The starting design is a 121-residue nanobody set against a Campylobacter YafQ family toxin, from a type II toxin-antitoxin system.

Target sequence: MSREILFTKSYKKDIKKYKNKPEILKEINEVINKLARDEVLEPRFFDHQLKGNESEFRECHIKPDLLLKYKKNDVLFILIAVRLGLHSQIF

Starting nanobody: QVQLVESGGGLVQAGGSLRLSCAASGFTISTSFVYWYRQAPGKEREWVAAINTFSGDTRYADSVKGRFTISRDNAKNTVYLQMNSLKPEDTAVYYCNVDESTAYTPSRIYWGQGTQVTVSA

Structure prediction before any mutation:
């Protein structure tokens, strides 16, 4: 069973840099689809819950330097892709 | 020439230590997901440890937590697996797997040939 996937305005802005990079877009979408199917992500993704005031969100490494911030709503059975961005050196 | 070479395997008594190396040439390991897997005779290959060489984040299989440490030296283009408190059930061929990718480049997957670790009682 697969969750409906919703994209925030921020995510839609973030993904624009990949519009001409179909191989990378495919890699990003594969991870999002795994999350929508509630598949257990492989250890390499380092999937984890964010802390503090962001504890409702999760984050994983689609690429070593590329992070996906996301949220699941179990009542509505949706996956929300919130942000896609480069890994900050301050992490 | 692209190469990924494991080394450091051998025969060791239970309770001993070994340090495995995974050295890359022809590509940079510094923005990669790097894994150690192992395969004992007659068994399926099993994941052991992972490192994100960019961030330094690590993960371990439950069977090796507290005994094994994965690390990187990006200047030497090498990832290590320090194996302490070795047990006979750690006996296997150990493989290095590298997923070289960035936010700007597609994923490229490399496998080493493996290095034998044998732990005697």
């Amino acid at each position: 069973m697969s969750r409906e996937i919703l994209f925030t305005k921020s995510y839609k802005k973030d993904i624009k840099k990949y519009k001409n990079k179909p191989e990378i877009l495919k890699e990003i979408n594969e991870v999002i689809n795994k999350l929508a199917r509630d598949e257990v992500l492989e250890p390499r993704f380092f999937d984890h819950q964010l802390k503090g005031n962001e504890s409702e969100f999760r984050e994983c490494h689609i690429k070593p330097d590329l992070l996906l911030k996301y949220k699941k709503n179990d009542v509505l059975f949706i996956l929300i892709a919130v942000r896609l961005g480069l890994h900050s050196q301050i992490f | 020439q692209v190469q990924l070479v494991e080394s450091g395997g051998g025969l060791v008594q239970a309770g001993g230590s070994l340090r495995l190396s995974c050295a890359a040439s022809g590509f940079t390991i510094s923005t990669s997901f790097v894994y150690w897997y192992r395969q004992a005779p007659g068994k399926e290959r099993e994941w052991v440890a992972a490192i994100n060489t960019f961030s330094g984040d690590t993960r371990y299989a439950d069977s090796v937590k507290g005994r094994f440490t994965i690390s990187r030296d990006n200047a030497k283009n090498t990832v290590y697996l320090q194996m302490n408190s070795l047990k006979p059930e750690d006996t296997a061929v150990y493989y290095c797997n590298v997923d070289e990718s960035t936010a700007y480049t597609p994923s490229r997957i490399y496998w080493g040939q493996g290095t034998q670790v044998t732990v005697s009682a």

Numbering runs sequentially along each chain, not by an antibody scheme. The nanobody's CDR1 and CDR2 loops cover the target's Arg44, Phe46 and the stretch from His61 to Asp65. CDR3 pairs its Asp99 with the target's Arg44 and makes backbone hydrogen bonds to Tyr18, Glu27, Lys63 and Asp65. All structures and outcomes here come from computation, not experiment.

The first trial combines two CDR3 mutations, Ser101Gly and Ile109His. Ser101 rests against the target's Lys63, while Ile109 has no lasting contact. Predicted affinity is higher, and both are carried forward. Gly101 only grazes Lys63 and Pro64, and His109 stays off the target. The binder's Ser107 gains a hydrogen bond to Lys63, while Ala103 loses its backbone bond to Tyr18. Glycine may let the loop settle differently, though this trial cannot separate the two mutations.

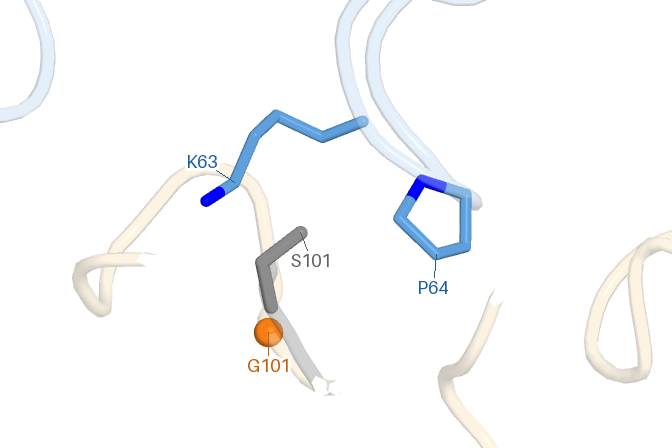
Ser101Gly beside Lys63 and Pro64, with the old side chain gray, the new one orange and target residues blue. Here and below, any dashes link polar atoms that lie close in one sampled model; the text goes by what most predictions agree on, which may be fewer bonds.

Thr102Asn changes a CDR3 residue that only brushes the target's Lys63 and Asp65. The calculation is indifferent, and threonine stays. Asparagine makes the same faint contacts, so neither polar side chain seems to contribute much.

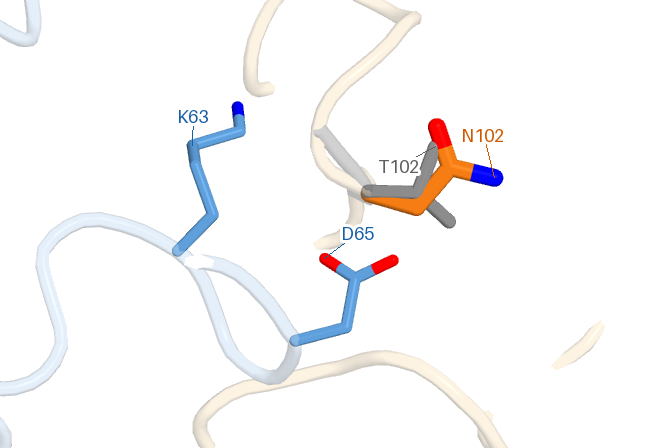
Thr102Asn near the target's Lys63 and Asp65.

In CDR1, Ser32Thr adds a methyl group to a residue at the edge of the target's Pro64. Predicted affinity is essentially unchanged, and the mutation is dropped. Thr32 is just as peripheral. The binder's Thr31 now meets Pro64 and Asp65, and Thr102 makes a backbone bond to Lys63, without evident benefit.

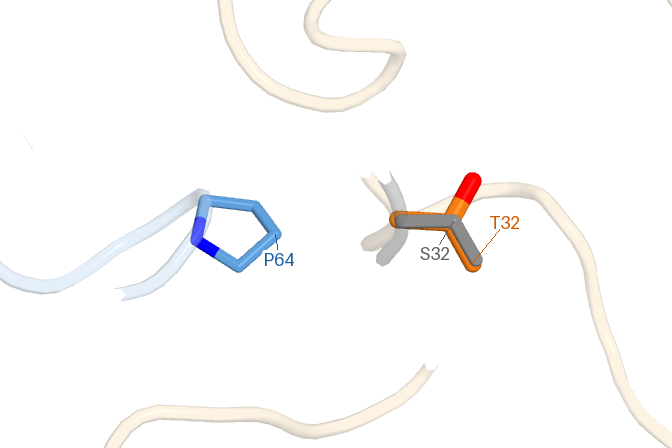
Ser32Thr next to the target's Pro64.

Ser32Glu is next paired with Arg59Gln, which replaces a CDR2 residue lying against the target's Phe46. The predicted effect is negative. Glu32 still only skims Pro64, and Gln59 still meets Phe46, so the contacts do not explain the loss. Both mutations make the binder more negative, which may be unwelcome near the target's Asp47 and Asp65, but neither is tested alone.

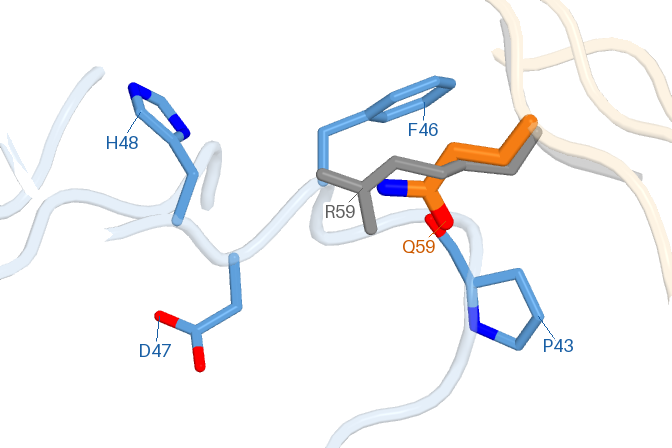
Arg59Gln with the target's Pro43, Phe46, Asp47 and His48.

Phe33Gly removes a CDR1 ring that contacts the target's Arg44, Phe46, His61, Ile62, Lys63 and Pro64. The calculation disfavors it. Glycine keeps only a trace of contact with Pro64, probably leaving a cavity in the middle of the interface.

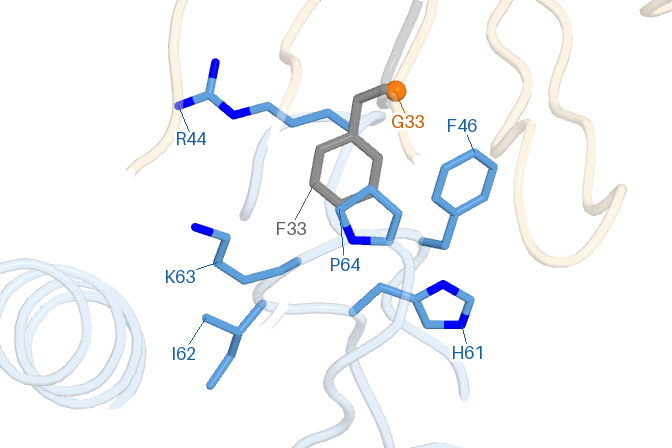
Phe33Gly amid the target's Arg44, Phe46 and His61 through Pro64.

Thr105Phe and Pro106Asn alter neighbors in CDR3. Thr105 bonds through its backbone to the target's Lys63, and Pro106 leans on Glu23 in a helix. The predicted effect is strongly negative, and no reliable binding pose emerges. Adding a bulky ring or losing proline's rigidity could each distort the loop.

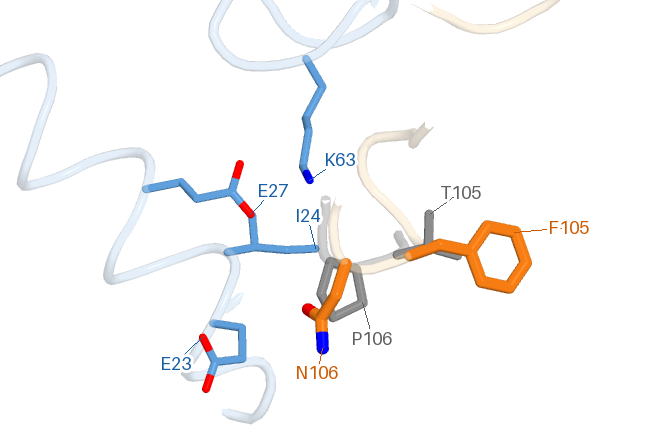
Thr105Phe and Pro106Asn with the target's Glu23, Ile24, Glu27 and Lys63.

Tyr104Phe takes the hydroxyl from a CDR3 ring resting on the target's Leu86. The predicted effect is neutral, so tyrosine remains. Phenylalanine keeps Leu86 and also reaches Tyr18 and Lys21, suggesting that the hydroxyl is dispensable.

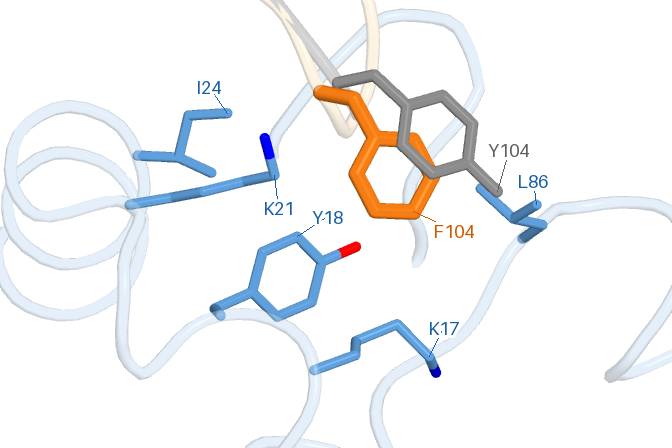
Tyr104Phe near the target's Tyr18, Lys21 and Leu86.

Thr102Ile and Ala103Leu put branched hydrophobic side chains into CDR3. Thr102 lightly touches the target's Lys63 and Asp65, while Ala103 sits on Leu66 and makes a backbone bond to Asp65. Predicted affinity is far lower, and the model cannot place the binder with confidence. The pair may upset the backbone shape needed beside these charged residues, but which mutation matters is unknown.

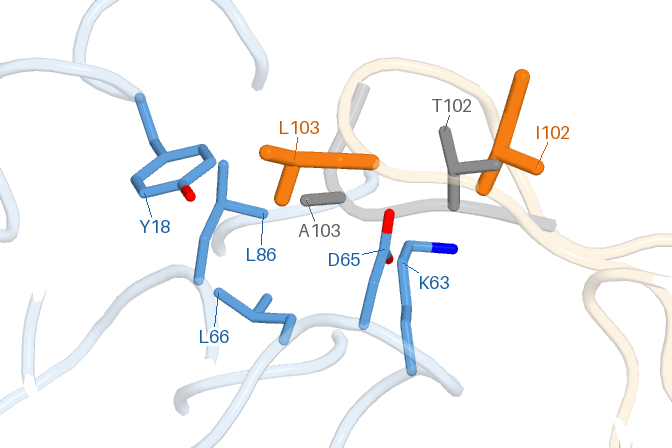
Thr102Ile and Ala103Leu with the target's Lys63, Asp65 and Leu66.

Asp57Tyr enlarges a CDR2 residue that lies against the target's Phe46. This is disfavored by the calculation. Tyrosine keeps Phe46 and extends to His48 and His61, so the contacts offer no clear reason. A wider footprint need not be a better fit.

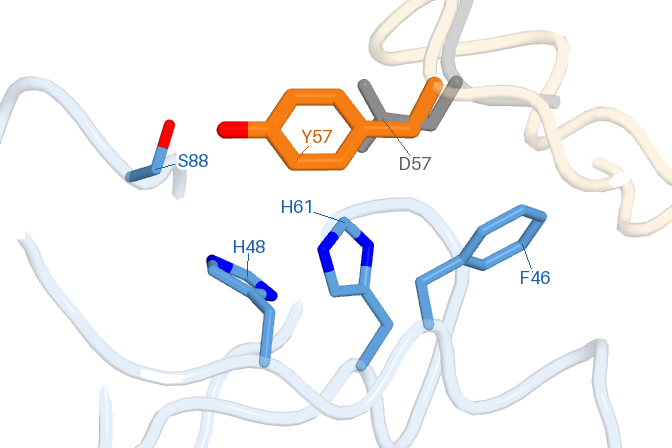
Asp57Tyr beside the target's Phe46, His48 and His61.

Ala103Tyr returns to the small residue that touches the target's Leu66 and bonds to Asp65. Predicted affinity holds level, and alanine is kept. Tyr103 makes backbone bonds to Tyr18 and Asp65 and lies against Asp65, Leu66 and Leu86, but the binder's Tyr104 loses Leu86. One ring seems to substitute for the other. Size alone at 103 is therefore unlikely to explain the earlier leucine result.

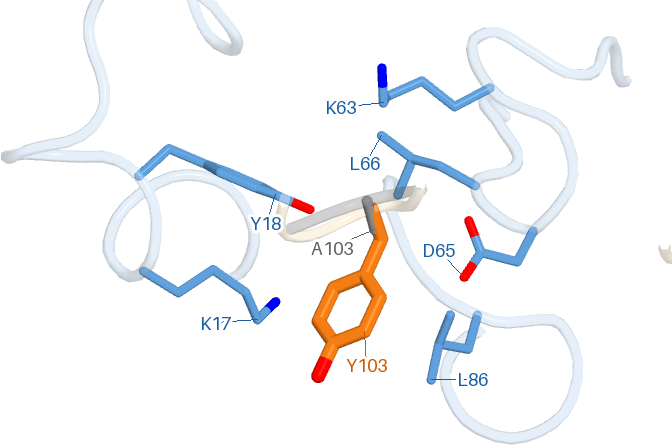
Ala103Tyr among the target's Tyr18, Asp65, Leu66 and Leu86.

Ala50Val changes a CDR2 residue that hardly reaches the target's Phe46. The calculation favors it, and it joins the best design so far. Valine nestles against Pro43, Arg44 and Phe46. Its extra methyl groups probably fill a gap lined by nonpolar atoms, including the hydrocarbon stem of the arginine.

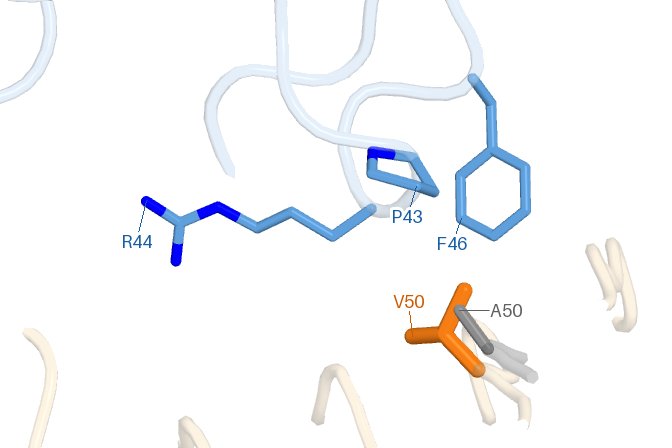
Ala50Val facing the target's Pro43, Arg44 and Phe46.

Gly101Ala restores a side chain where glycine just grazes the target's Lys63 and Pro64. Predicted affinity is lower. Alanine presses on Lys63, and the bond from the binder's Ser107 to that lysine disappears. The original serine showed the same pattern, suggesting that even a small side chain here keeps Lys63 from its partner.

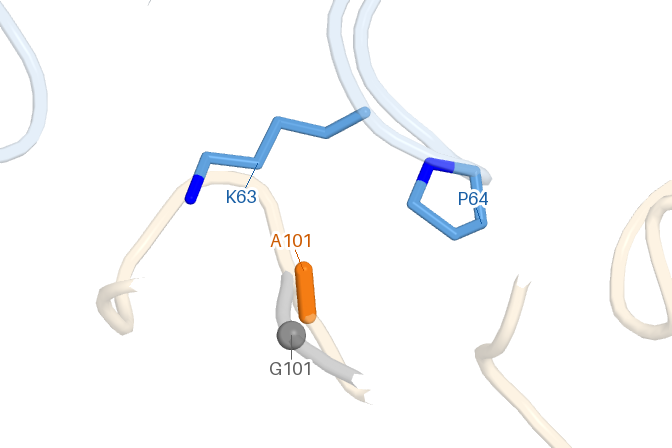
Gly101Ala beside the target's Lys63 and Pro64.

Asn52Arg replaces a CDR2 residue that touches the target's Phe46 and Pro64 and hydrogen bonds to His61 and the Pro64 backbone. The predicted effect is negative. Arginine keeps these interactions and also lies against His61, leaving the loss unexplained by contacts. A long, charged side chain may be costlier to hold where compact asparagine already suffices.

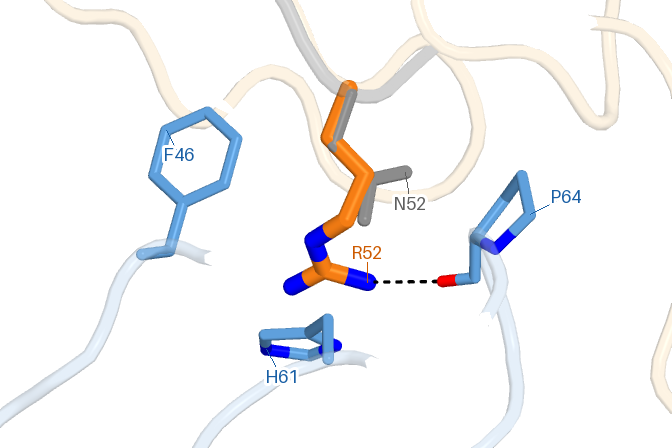
Asn52Arg with the target's Phe46, His61 and Pro64.

Phe33His and Val50Glu come together. Phe33 spans the target's Arg44, Phe46 and His61 through Pro64, while Val50 contacts Pro43, Arg44 and Phe46. The pair is strongly disfavored by the calculation, which finds no trustworthy pose. Burying polar groups in this hydrophobic core is the likely cost, even with Arg44 near the glutamate, though the individual effects are unknown.

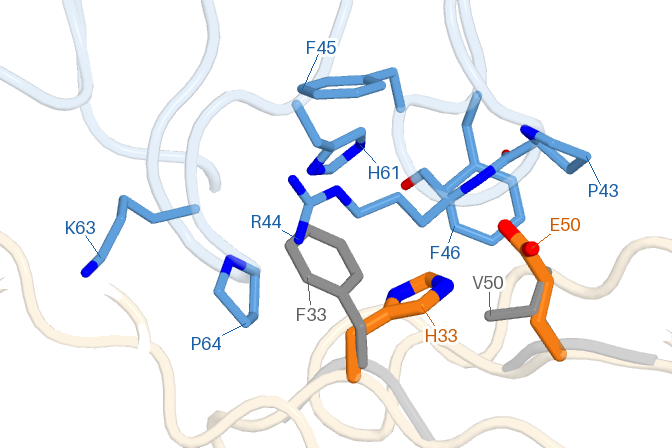
Phe33His and Val50Glu laid onto the earlier design's pose, near the target's Arg44, Phe46, His61 and Pro64.

Thr102Asp introduces a charge where, in the best design so far, the backbone bonds to the target's Lys63. The predicted effect is negligible, and threonine stays. Aspartate lacks that bond and sits close to the like-charged Asp65. Exposure to solvent may soften the repulsion.

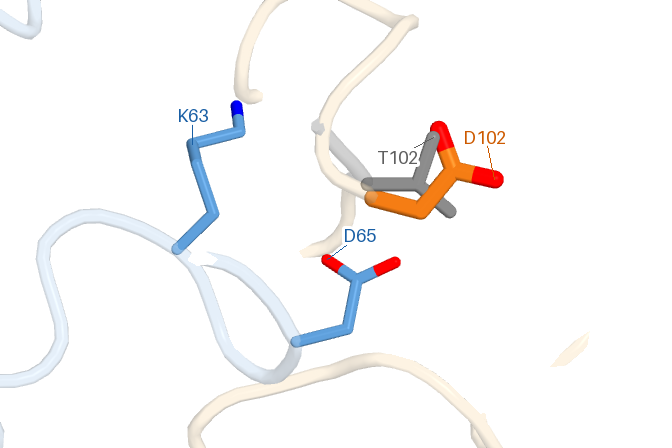
Thr102Asp near the target's Lys63 and Asp65.

Tyr35Gln replaces a CDR1 ring that lies against the target's Arg44. Predicted affinity is higher, and the mutation is kept. Glutamine also lies against Arg44, so the contacts do not reveal why. A slimmer, flexible side chain may better accommodate that arginine between the binder's Val50 and Asp99.

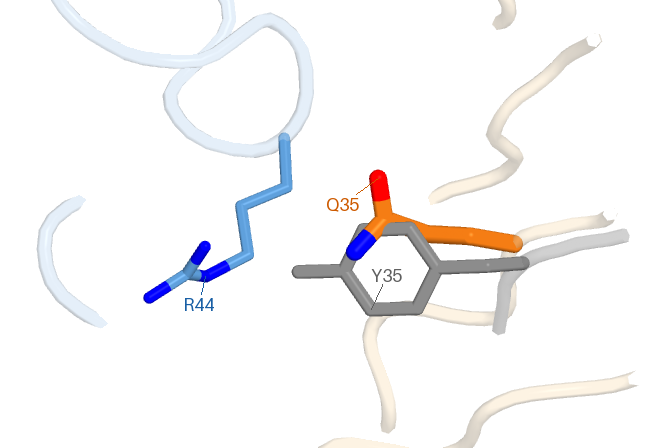
Tyr35Gln against the target's Arg44.

The best design overall carries Tyr35Gln, Ala50Val, Ser101Gly and Ile109His. Its predicted affinity is far higher than that of the start, and its interface is modelled with confidence.

Final nanobody: QVQLVESGGGLVQAGGSLRLSCAASGFTISTSFVQWYRQAPGKEREWVAVINTFSGDTRYADSVKGRFTISRDNAKNTVYLQMNSLKPEDTAVYYCNVDEGTAYTPSRHYWGQGTQVTVSA

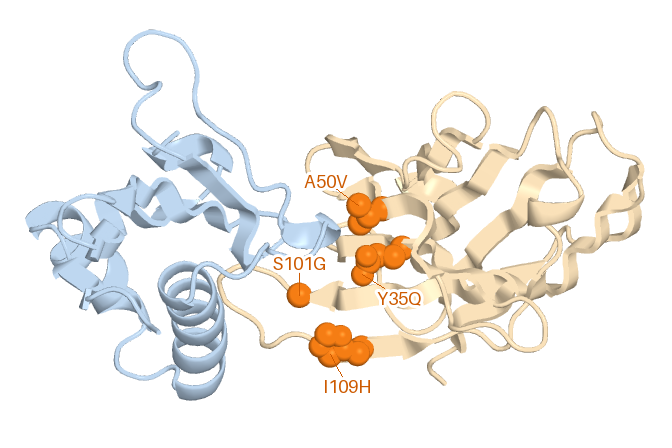
The final complex, with the target pale blue, the binder pale orange and the side chains that differ from the start as orange spheres.

The predictions favor a hydrophobic core against the target's Pro43, Arg44, Phe46 and His61 through Pro64, supplied by the binder's Phe33 and Val50. Around it they prefer glutamine to tyrosine at 35, and compact polar residues at 52 and 57. The salt bridge from Asp99 to the target's Arg44 persists, though it is never tested. In CDR3 they favor glycine at 101, apparently freeing the target's Lys63 to bond with Ser107, and a loop that keeps its backbone bonds.

Binder positions 32, 102, 103 and 104 each tolerate some substitution without predicted gain. The calculations argue against emptying the core or making it polar, placing long or bulky residues at 52 or 57, and adding a side chain at 101. They also disfavor the paired mutations tried at 32 and 59, at 102 and 103, and at 105 and 106.